The target is a MoaD/ThiS family protein from Pseudomonadota.

Target sequence: MVEVTLWGSLAAAAEGNSKVEIEAKNIRELFARLSERFPRLEPLMARGIAVAIDGTIYRDTWSKELPTGAEIYLLPRLAGG

Starting nanobody, numbered sequentially along the chain: QVQLQESGGGLVQPGGSLRLSCAASGFTFSVLYMYWVRQAPEKGLEWVSTIDVRDGSTYYKDSVKGRFTVSRDNAKNTLYLQMNSLKPEDAAQYYCAALGEYRGRLLQYRGQGTQVTVSS

The two are predicted to dock like this:
């Protein structure tokens, strides 16, 4: 179980929830579980989402593990890329 | 020395309006989003609205859609929140925040907040 912070457009697509608890071991599972729970997230994920884990931003690293207690943030596509 | 300074809070009657401002300065990195969060007593931070600095897209918590409008003056680097049809449940400390990236690191900043009180 990890707590994920959703900002901006992601929170809106998650029914206004800015913090969500999800059972996920890695980024792939996180995206799958979030899309299942909040279908409006899927179009945003298709456009590209970065994941910040303890302040480090990961892009396109779907197998990256989610440590217990980590600060996890979802960020819609970053500027310039 | 990133600074976010909110202003415009105050006391308003139900149904009234307020316009919050957030003067931003000192950024030496790419700002991705600017947004408003709020906190009522004994509650956690609640996201209210966001503007994507890159393309100007705006997003709102469902409970404020149609009543609140977020905007940004790029020349002044100032974020605004126009709040109309205010309800008692909107009373909170409102914080301006910015989300950016520098060399693969997430950078987050939040101002000191401005109080919005809705009298009954």
């Amino acid at each position: 179980m990890v707590e994920v912070t959703l900002w901006g457009s992601l929170a809106a697509a998650a029914e206004g929830n800015s913090k969500v608890e999800i059972e996920a071991k890695n980024i792939r599972e996180l995206f799958a579980r979030l899309s299942e729970r909040f279908p409006r997230l899927e179009p945003l994920m298709a456009r590209g989402i970065a994941v910040a884990i303890d302040g480090t931003i990961y892009r396109d690293t779907w197998s990256k593990e989610l440590p217990t207690g980590a600060e996890i943030y979802l960020l819609p596509r970053l500027a310039g890329g | 020395q990133v600074q976010l300074q909110e202003s415009g809070g105050g006391l308003v009657q139900p149904g009234g309006s307020l316009r919050l401002s957030c003067a931003a300065s000192g950024f030496t990195f790419s700002v991705l989003y600017m947004y408003w969060v709020r906190q009522a007593p004994e509650k956690g931070l609640e996201w209210v609205s966001t503007i994507d600095v890159r393309d100007g897209s705006t997003y709102y918590k469902d409970s404020v859609k149609g009543r609140f409008t977020v905007s940004r003056d790029n020349a002044k680097n100032t974020l605004y929140l126009q709040m109309n049809s205010l309800k008692p449940e909107d009373a909170a400390q409102y914080y301006c925040a910015a989300l950016g990236e520098y060399r693969g690191r997430l950078l987050q900043y939040r101002g000191q907040g401005t109080q919005v009180t809705v009298s009954s």

All structures and binding outcomes here are computed predictions, not measurements.

Round 1 changes Glu101 to Gln and Leu106 to Ile in the binder's CDR3. The starting design, which is the initial reference, has no reliable pose from which to read contacts. The model estimates that these changes diminish binding. The variant is not placed reliably either, so the cause is unclear.

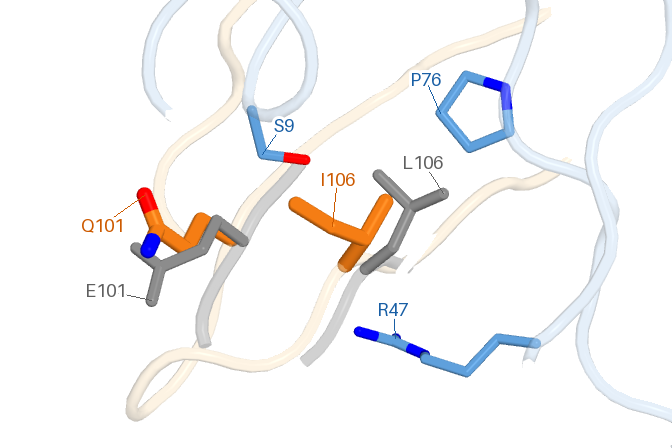
Leu106 to Ile and Glu101 to Gln, with the old binder overlaid on the new pose, old side chains gray, new ones orange, and target Ser9, Arg47 and Pro76 blue. Here and below, any dashes link polar atoms that lie close in one sampled model; the discussion ignores those that don't recur across predictions.

Round 2 changes Tyr33 to Leu in CDR1, and Leu106 to Glu and Gln108 to Glu in CDR3. With these introduced, we expect looser binding. There is still no dependable pose to explain the result.

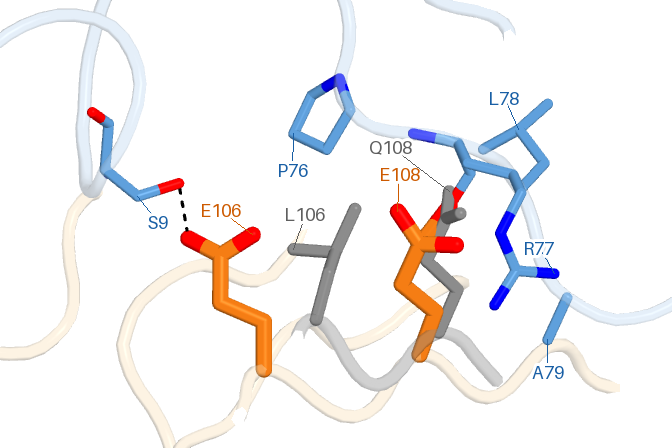
Leu106 to Glu and Gln108 to Glu near target Ser9 and Pro76 through Ala79, with the old binder overlaid on the new pose.

Round 3 changes Gly104 to Ile in CDR3. The variant is predicted to underperform the reference. Its placement also remains uncertain, and the starting design is retained.

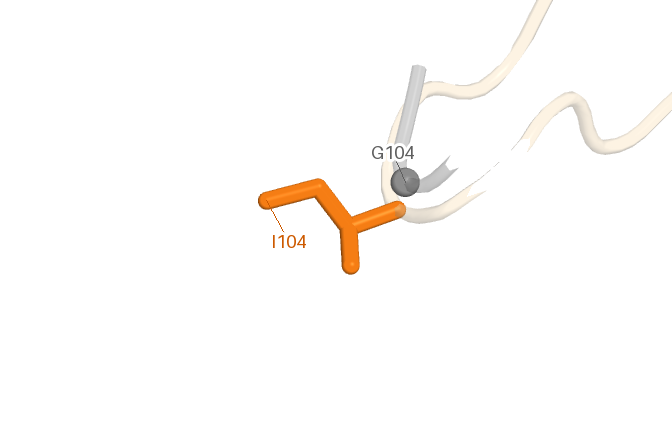
Gly104 to Ile, with the old binder overlaid on the new pose and no target residue near enough to draw.

Round 4 changes Leu99 to Met in CDR3, again with no prior contacts to read. The modelled interaction is strengthened, and this variant becomes the reference. A defined pose emerges, with Met99 against target Trp7 and Leu75. The flexible, unbranched side chain may fit this hydrophobic surface better than leucine.

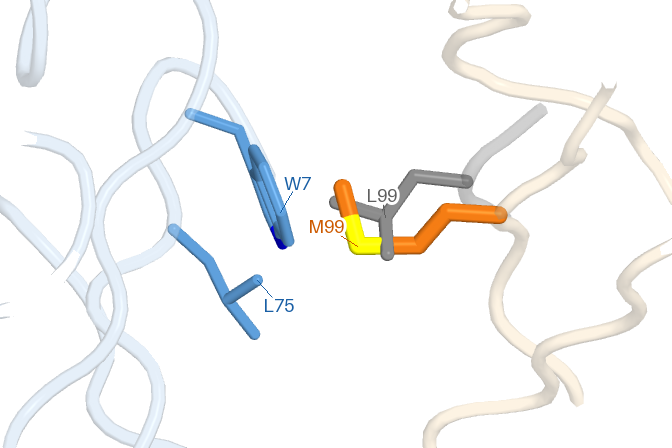
Leu99 to Met beside target Trp7 and Leu75.

Round 5 changes Phe27 to Tyr and Val31 to Lys in CDR1, and Arg54 to Trp in CDR2. Only Arg54 has a persistent contact, a hydrogen bond to the backbone of target Arg77. The model estimates improved binding, and all three are carried forward.

Trp54 hydrogen-bonds to the backbone of target Arg77 and Leu78 and lies along Arg77 through Ala79. Lys31 meets target Ala79, while Tyr27 stays unengaged. Binder Tyr33 moves its backbone hydrogen bond from target Pro76 to Ser9, and Met99 trades target Leu75 for Pro76. Fuller coverage of the target's C-terminal tail plausibly helps, though no single change can be credited.

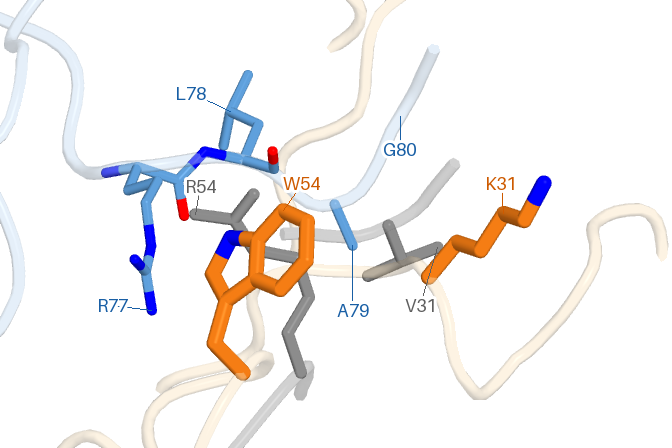
Arg54 to Trp and Val31 to Lys near target Arg77 through Gly80, with the old binder overlaid on the new pose.

Round 6 changes Val53 to Pro in CDR2 and Gly100 to Leu in CDR3. Val53 rests on target Ala79, and Gly100 grazes target Leu78. With the pair introduced, we expect tighter binding, and both enter the reference.

Pro53 makes no lasting contact, but Leu100 and Tyr27 now meet target Ala79, and Tyr27 hydrogen-bonds to the backbone of target Gly80. This added grip on the tail may outweigh the losses, which include the bond from Tyr33 to target Ser9.

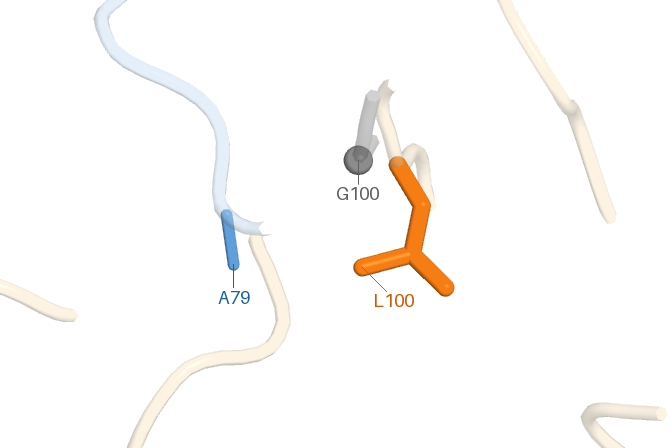
Gly100 to Leu beside target Ala79.

Round 7 changes Tyr33 to Leu, Trp54 to Glu and, in CDR3, Arg103 to Thr. On the target, Tyr33 contacts Pro76 and Leu78, Trp54 holds Arg77 and Ala79, and Arg103 pairs backbones with Gly81. The set is predicted to fall far below the reference. Leu33 keeps its packing partners, but Glu54 only brushes the tail, and Thr103 and Tyr27 disengage. Loosening the tail at several points probably explains the large drop.

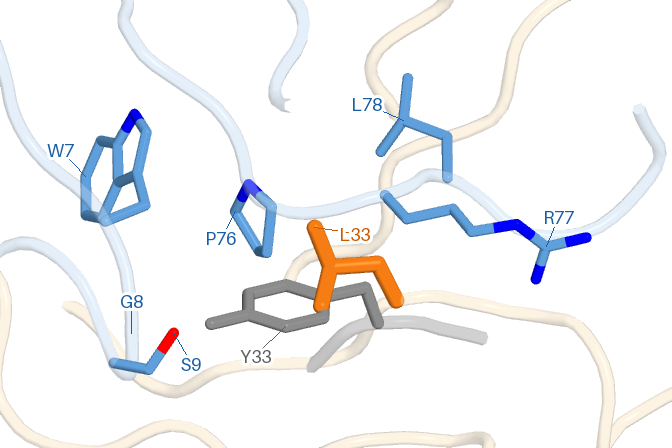
Tyr33 to Leu with target Trp7 through Ser9 and Pro76 through Leu78.

Round 8 changes Tyr102 to Phe and Leu106 to Arg in CDR3. Tyr102 only skims target Gly81, whereas Leu106 nestles among target Ala52, Gly55, Ile57, Tyr73 and Leu75 and pairs backbones with Gly55. The modelled interaction is greatly weakened. No reliable pose remains. A charge on this hydrophobic patch is the likelier cause, although the changes are not separated.

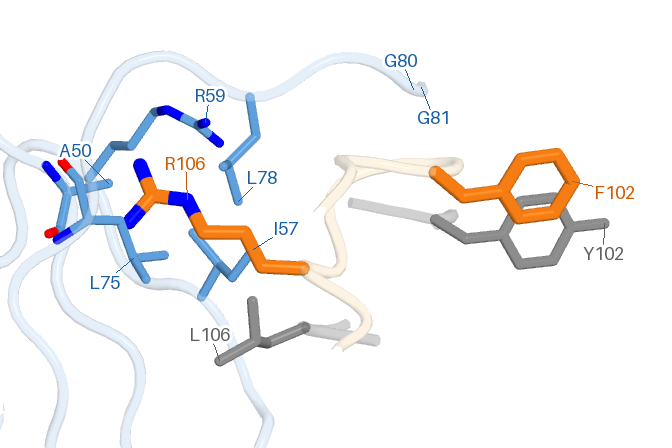
Leu106 to Arg and Tyr102 to Phe, overlaid on the earlier pose, with target residues including Ile57, Arg59, Leu75 and Gly81.

Round 9 changes Leu100 to Phe, where the leucine contacts target Ala79. The model estimates reduced binding. Phe100 only grazes target Leu78 and Ala79, Tyr27 loses its packing on that alanine, and Trp54 loses its hydrogen bond to target Arg77. The rigid ring may be too bulky for the tail to settle.

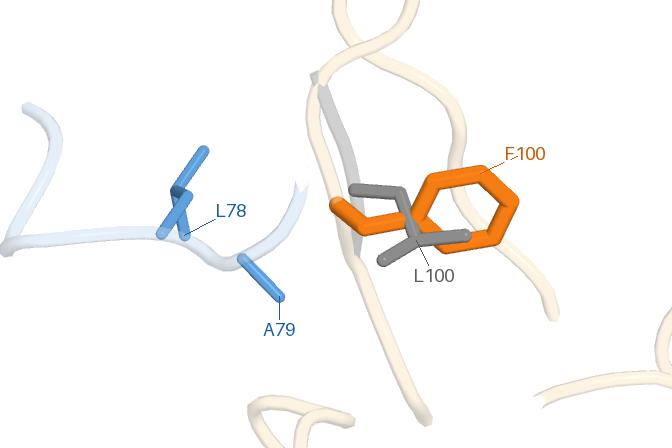
Leu100 to Phe beside target Leu78 and Ala79.

Round 10 changes Trp54 to Tyr, replacing the residue that lies against target Arg77 and Ala79 and bonds to the Arg77 backbone. With tyrosine there, we expect looser binding. Tyr54 contacts target Arg77 and Leu78 and hydrogen-bonds to the backbone of Leu78 and Ala79. However, Tyr27 loses its bond to target Gly80 and Leu100 leaves target Ala79, suggesting that the smaller ring holds the tail in a way that suits its neighbors less well.

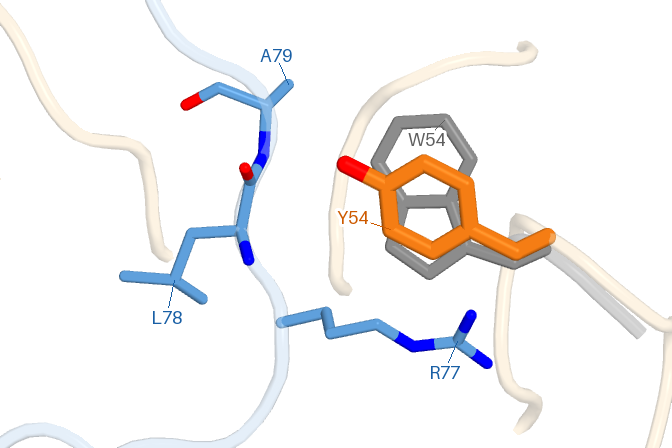
Trp54 to Tyr beside target Arg77, Leu78 and Ala79.

Round 11 changes Trp54 to Glu and Gly104 to Lys. Trp54 holds the tail, while Gly104 pairs backbones with target Ile57. The set is predicted to underperform the reference. Lys104 preserves that pairing and Glu54 forms a salt bridge with target Arg77, but Tyr27 and Leu100 leave target Ala79 as Lys31 meets it. The charge pair apparently does not replace the lost packing, though Lys104 may also carry a cost.

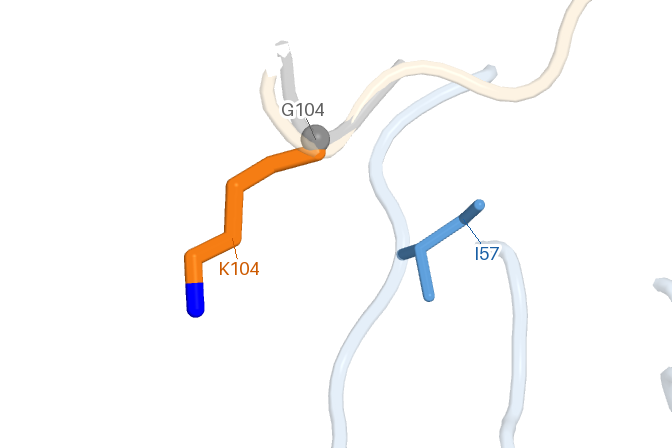
Gly104 to Lys beside target Ile57.

Round 12 changes Trp54 to Ser, Leu100 to Asn and Arg105 to His. The first two contact the tail, while Arg105 in CDR3 lies on target Gly55 and Thr56 and hydrogen-bonds to Thr56 and the Asp54 backbone. The model estimates sharply diminished binding. All three replacements make only glancing contact, and Tyr27 lets go of the tail. Weakening two regions at once probably accounts for the size of the loss.

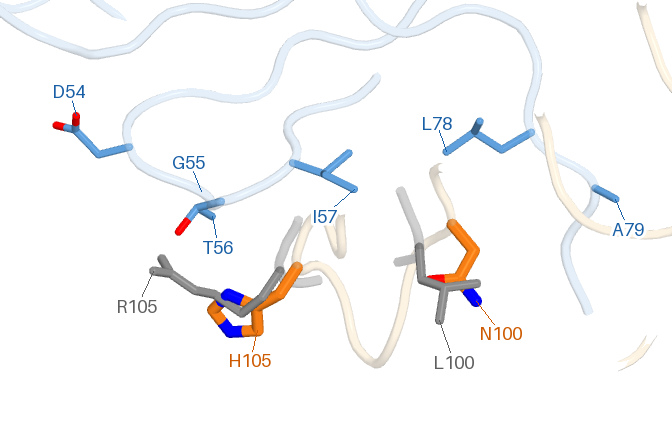
Arg105 to His and Leu100 to Asn with target Asp54 through Ile57, Leu78 and Ala79.

Round 13 changes Tyr35 to Phe in CDR1, where the ring sits against target Trp7. With the hydroxyl removed, we expect tighter binding, and the variant becomes the reference. Phe35 stays on target Trp7, Tyr33 gains target Gly8 and regains its Ser9 bond, and framework Trp47 reaches target Ala12. Tyr59 loses target Gly8, and Leu106 its packing on target Gly55. A less polar ring may let the target's Trp7 region seat more comfortably.

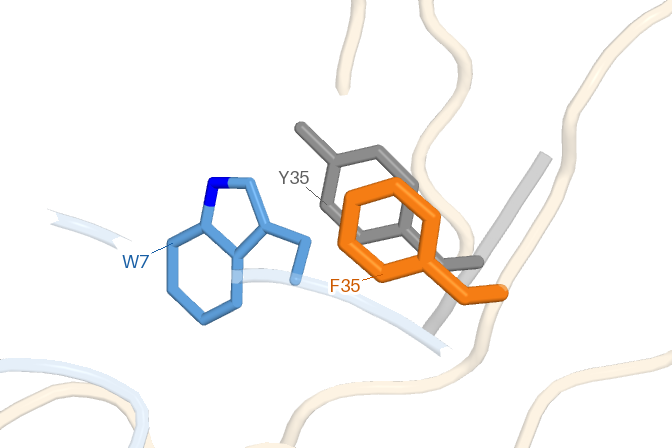
Tyr35 to Phe beside target Trp7.

Round 14 changes Leu106 to Asp, at the contact with target Ala52, Ile57, Tyr73 and Leu75. The modelled interaction is greatly weakened. The binder can no longer be placed with confidence, probably because a short, charged side chain cannot fill the nonpolar patch and is costly to strip of water.

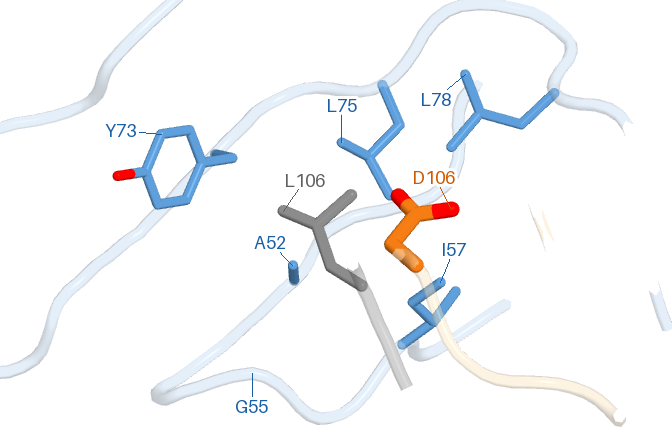
Leu106 to Asp, overlaid on the earlier pose, with target Ala52, Gly55, Ile57, Tyr73, Leu75 and Leu78.

Round 15 changes Tyr59 to Ile in CDR2 and Leu106 to Val. Tyr59 rests on target Ser9 and Ala12, and Leu106 fills the nonpolar patch. The pair is predicted to fall far short of the reference. Ile59 retains only target Ser9. Val106 keeps the backbone bond to target Gly55 but no longer reaches target Ala52 or Tyr73. Both replacements seem too short, and their shares of the loss are unresolved.

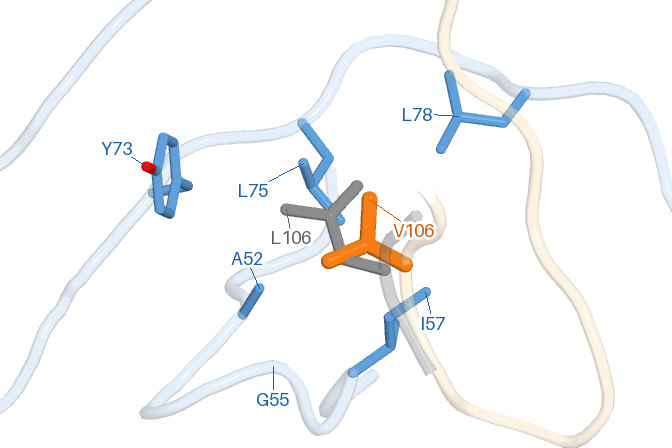
Leu106 to Val with target Ala52, Gly55, Ile57, Tyr73, Leu75 and Leu78.

Round 16 changes Tyr27 to Pro and Tyr33 to His. Tyr27 engages target Ala79 and Gly80, while Tyr33 bridges target Gly8, Ser9, Pro76 and Leu78. The modelled interaction is much weaker. Pro27 disengages, His33 keeps only target Pro76 and Leu78, and binder Glu101 and Arg103 each lose a backbone bond to the tail. One or both tyrosines may help position the tail for CDR3.

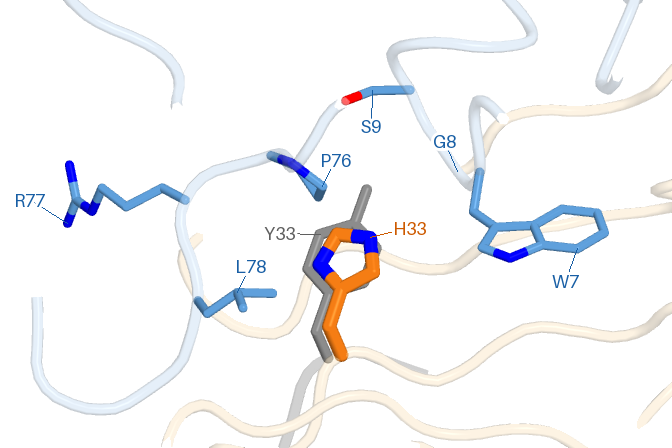
Tyr33 to His with target Trp7 through Ser9 and Pro76 through Leu78.

The best design is that of round 13, carrying Phe27 to Tyr, Val31 to Lys, Tyr35 to Phe, Val53 to Pro, Arg54 to Trp, Leu99 to Met and Gly100 to Leu. Its predicted binding is far better than that of the starting design, with moderate confidence in the interface.

Final sequence: QVQLQESGGGLVQPGGSLRLSCAASGYTFSKLYMFWVRQAPEKGLEWVSTIDPWDGSTYYKDSVKGRFTVSRDNAKNTLYLQMNSLKPEDAAQYYCAAMLEYRGRLLQYRGQGTQVTVSS

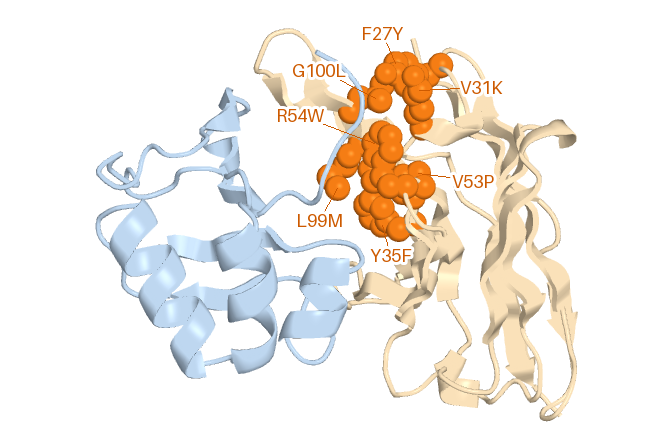
The final complex, with the target pale blue, the binder pale orange and side chains that differ from the start as orange spheres.

The predictions favor a binder that covers three parts of this target. Around target Trp7, they favor nonpolar packing from Met99 and Phe35, alongside framework Val37 and Trp47. Along the target's tail, they favor tryptophan at binder position 54 and leucine at 100, with Tyr27 and Tyr33 supplying both packing and hydrogen bonds to the target backbone. On the patch formed by target Ala52, Ile57, Tyr73 and Leu75, they favor a hydrophobic side chain with the reach of Leu106. Nearby, CDR3 adds backbone pairing, hydrogen bonds from Arg105 and a salt bridge from Glu101 to target Arg59.

The predictions disfavor charge at binder position 106, phenylalanine at 100, a ring hydroxyl at 35 and a smaller side chain at 54. Shortening residues 27, 33, 59, 105 or 106 also looks unfavorable, although that evidence comes mostly from combined changes.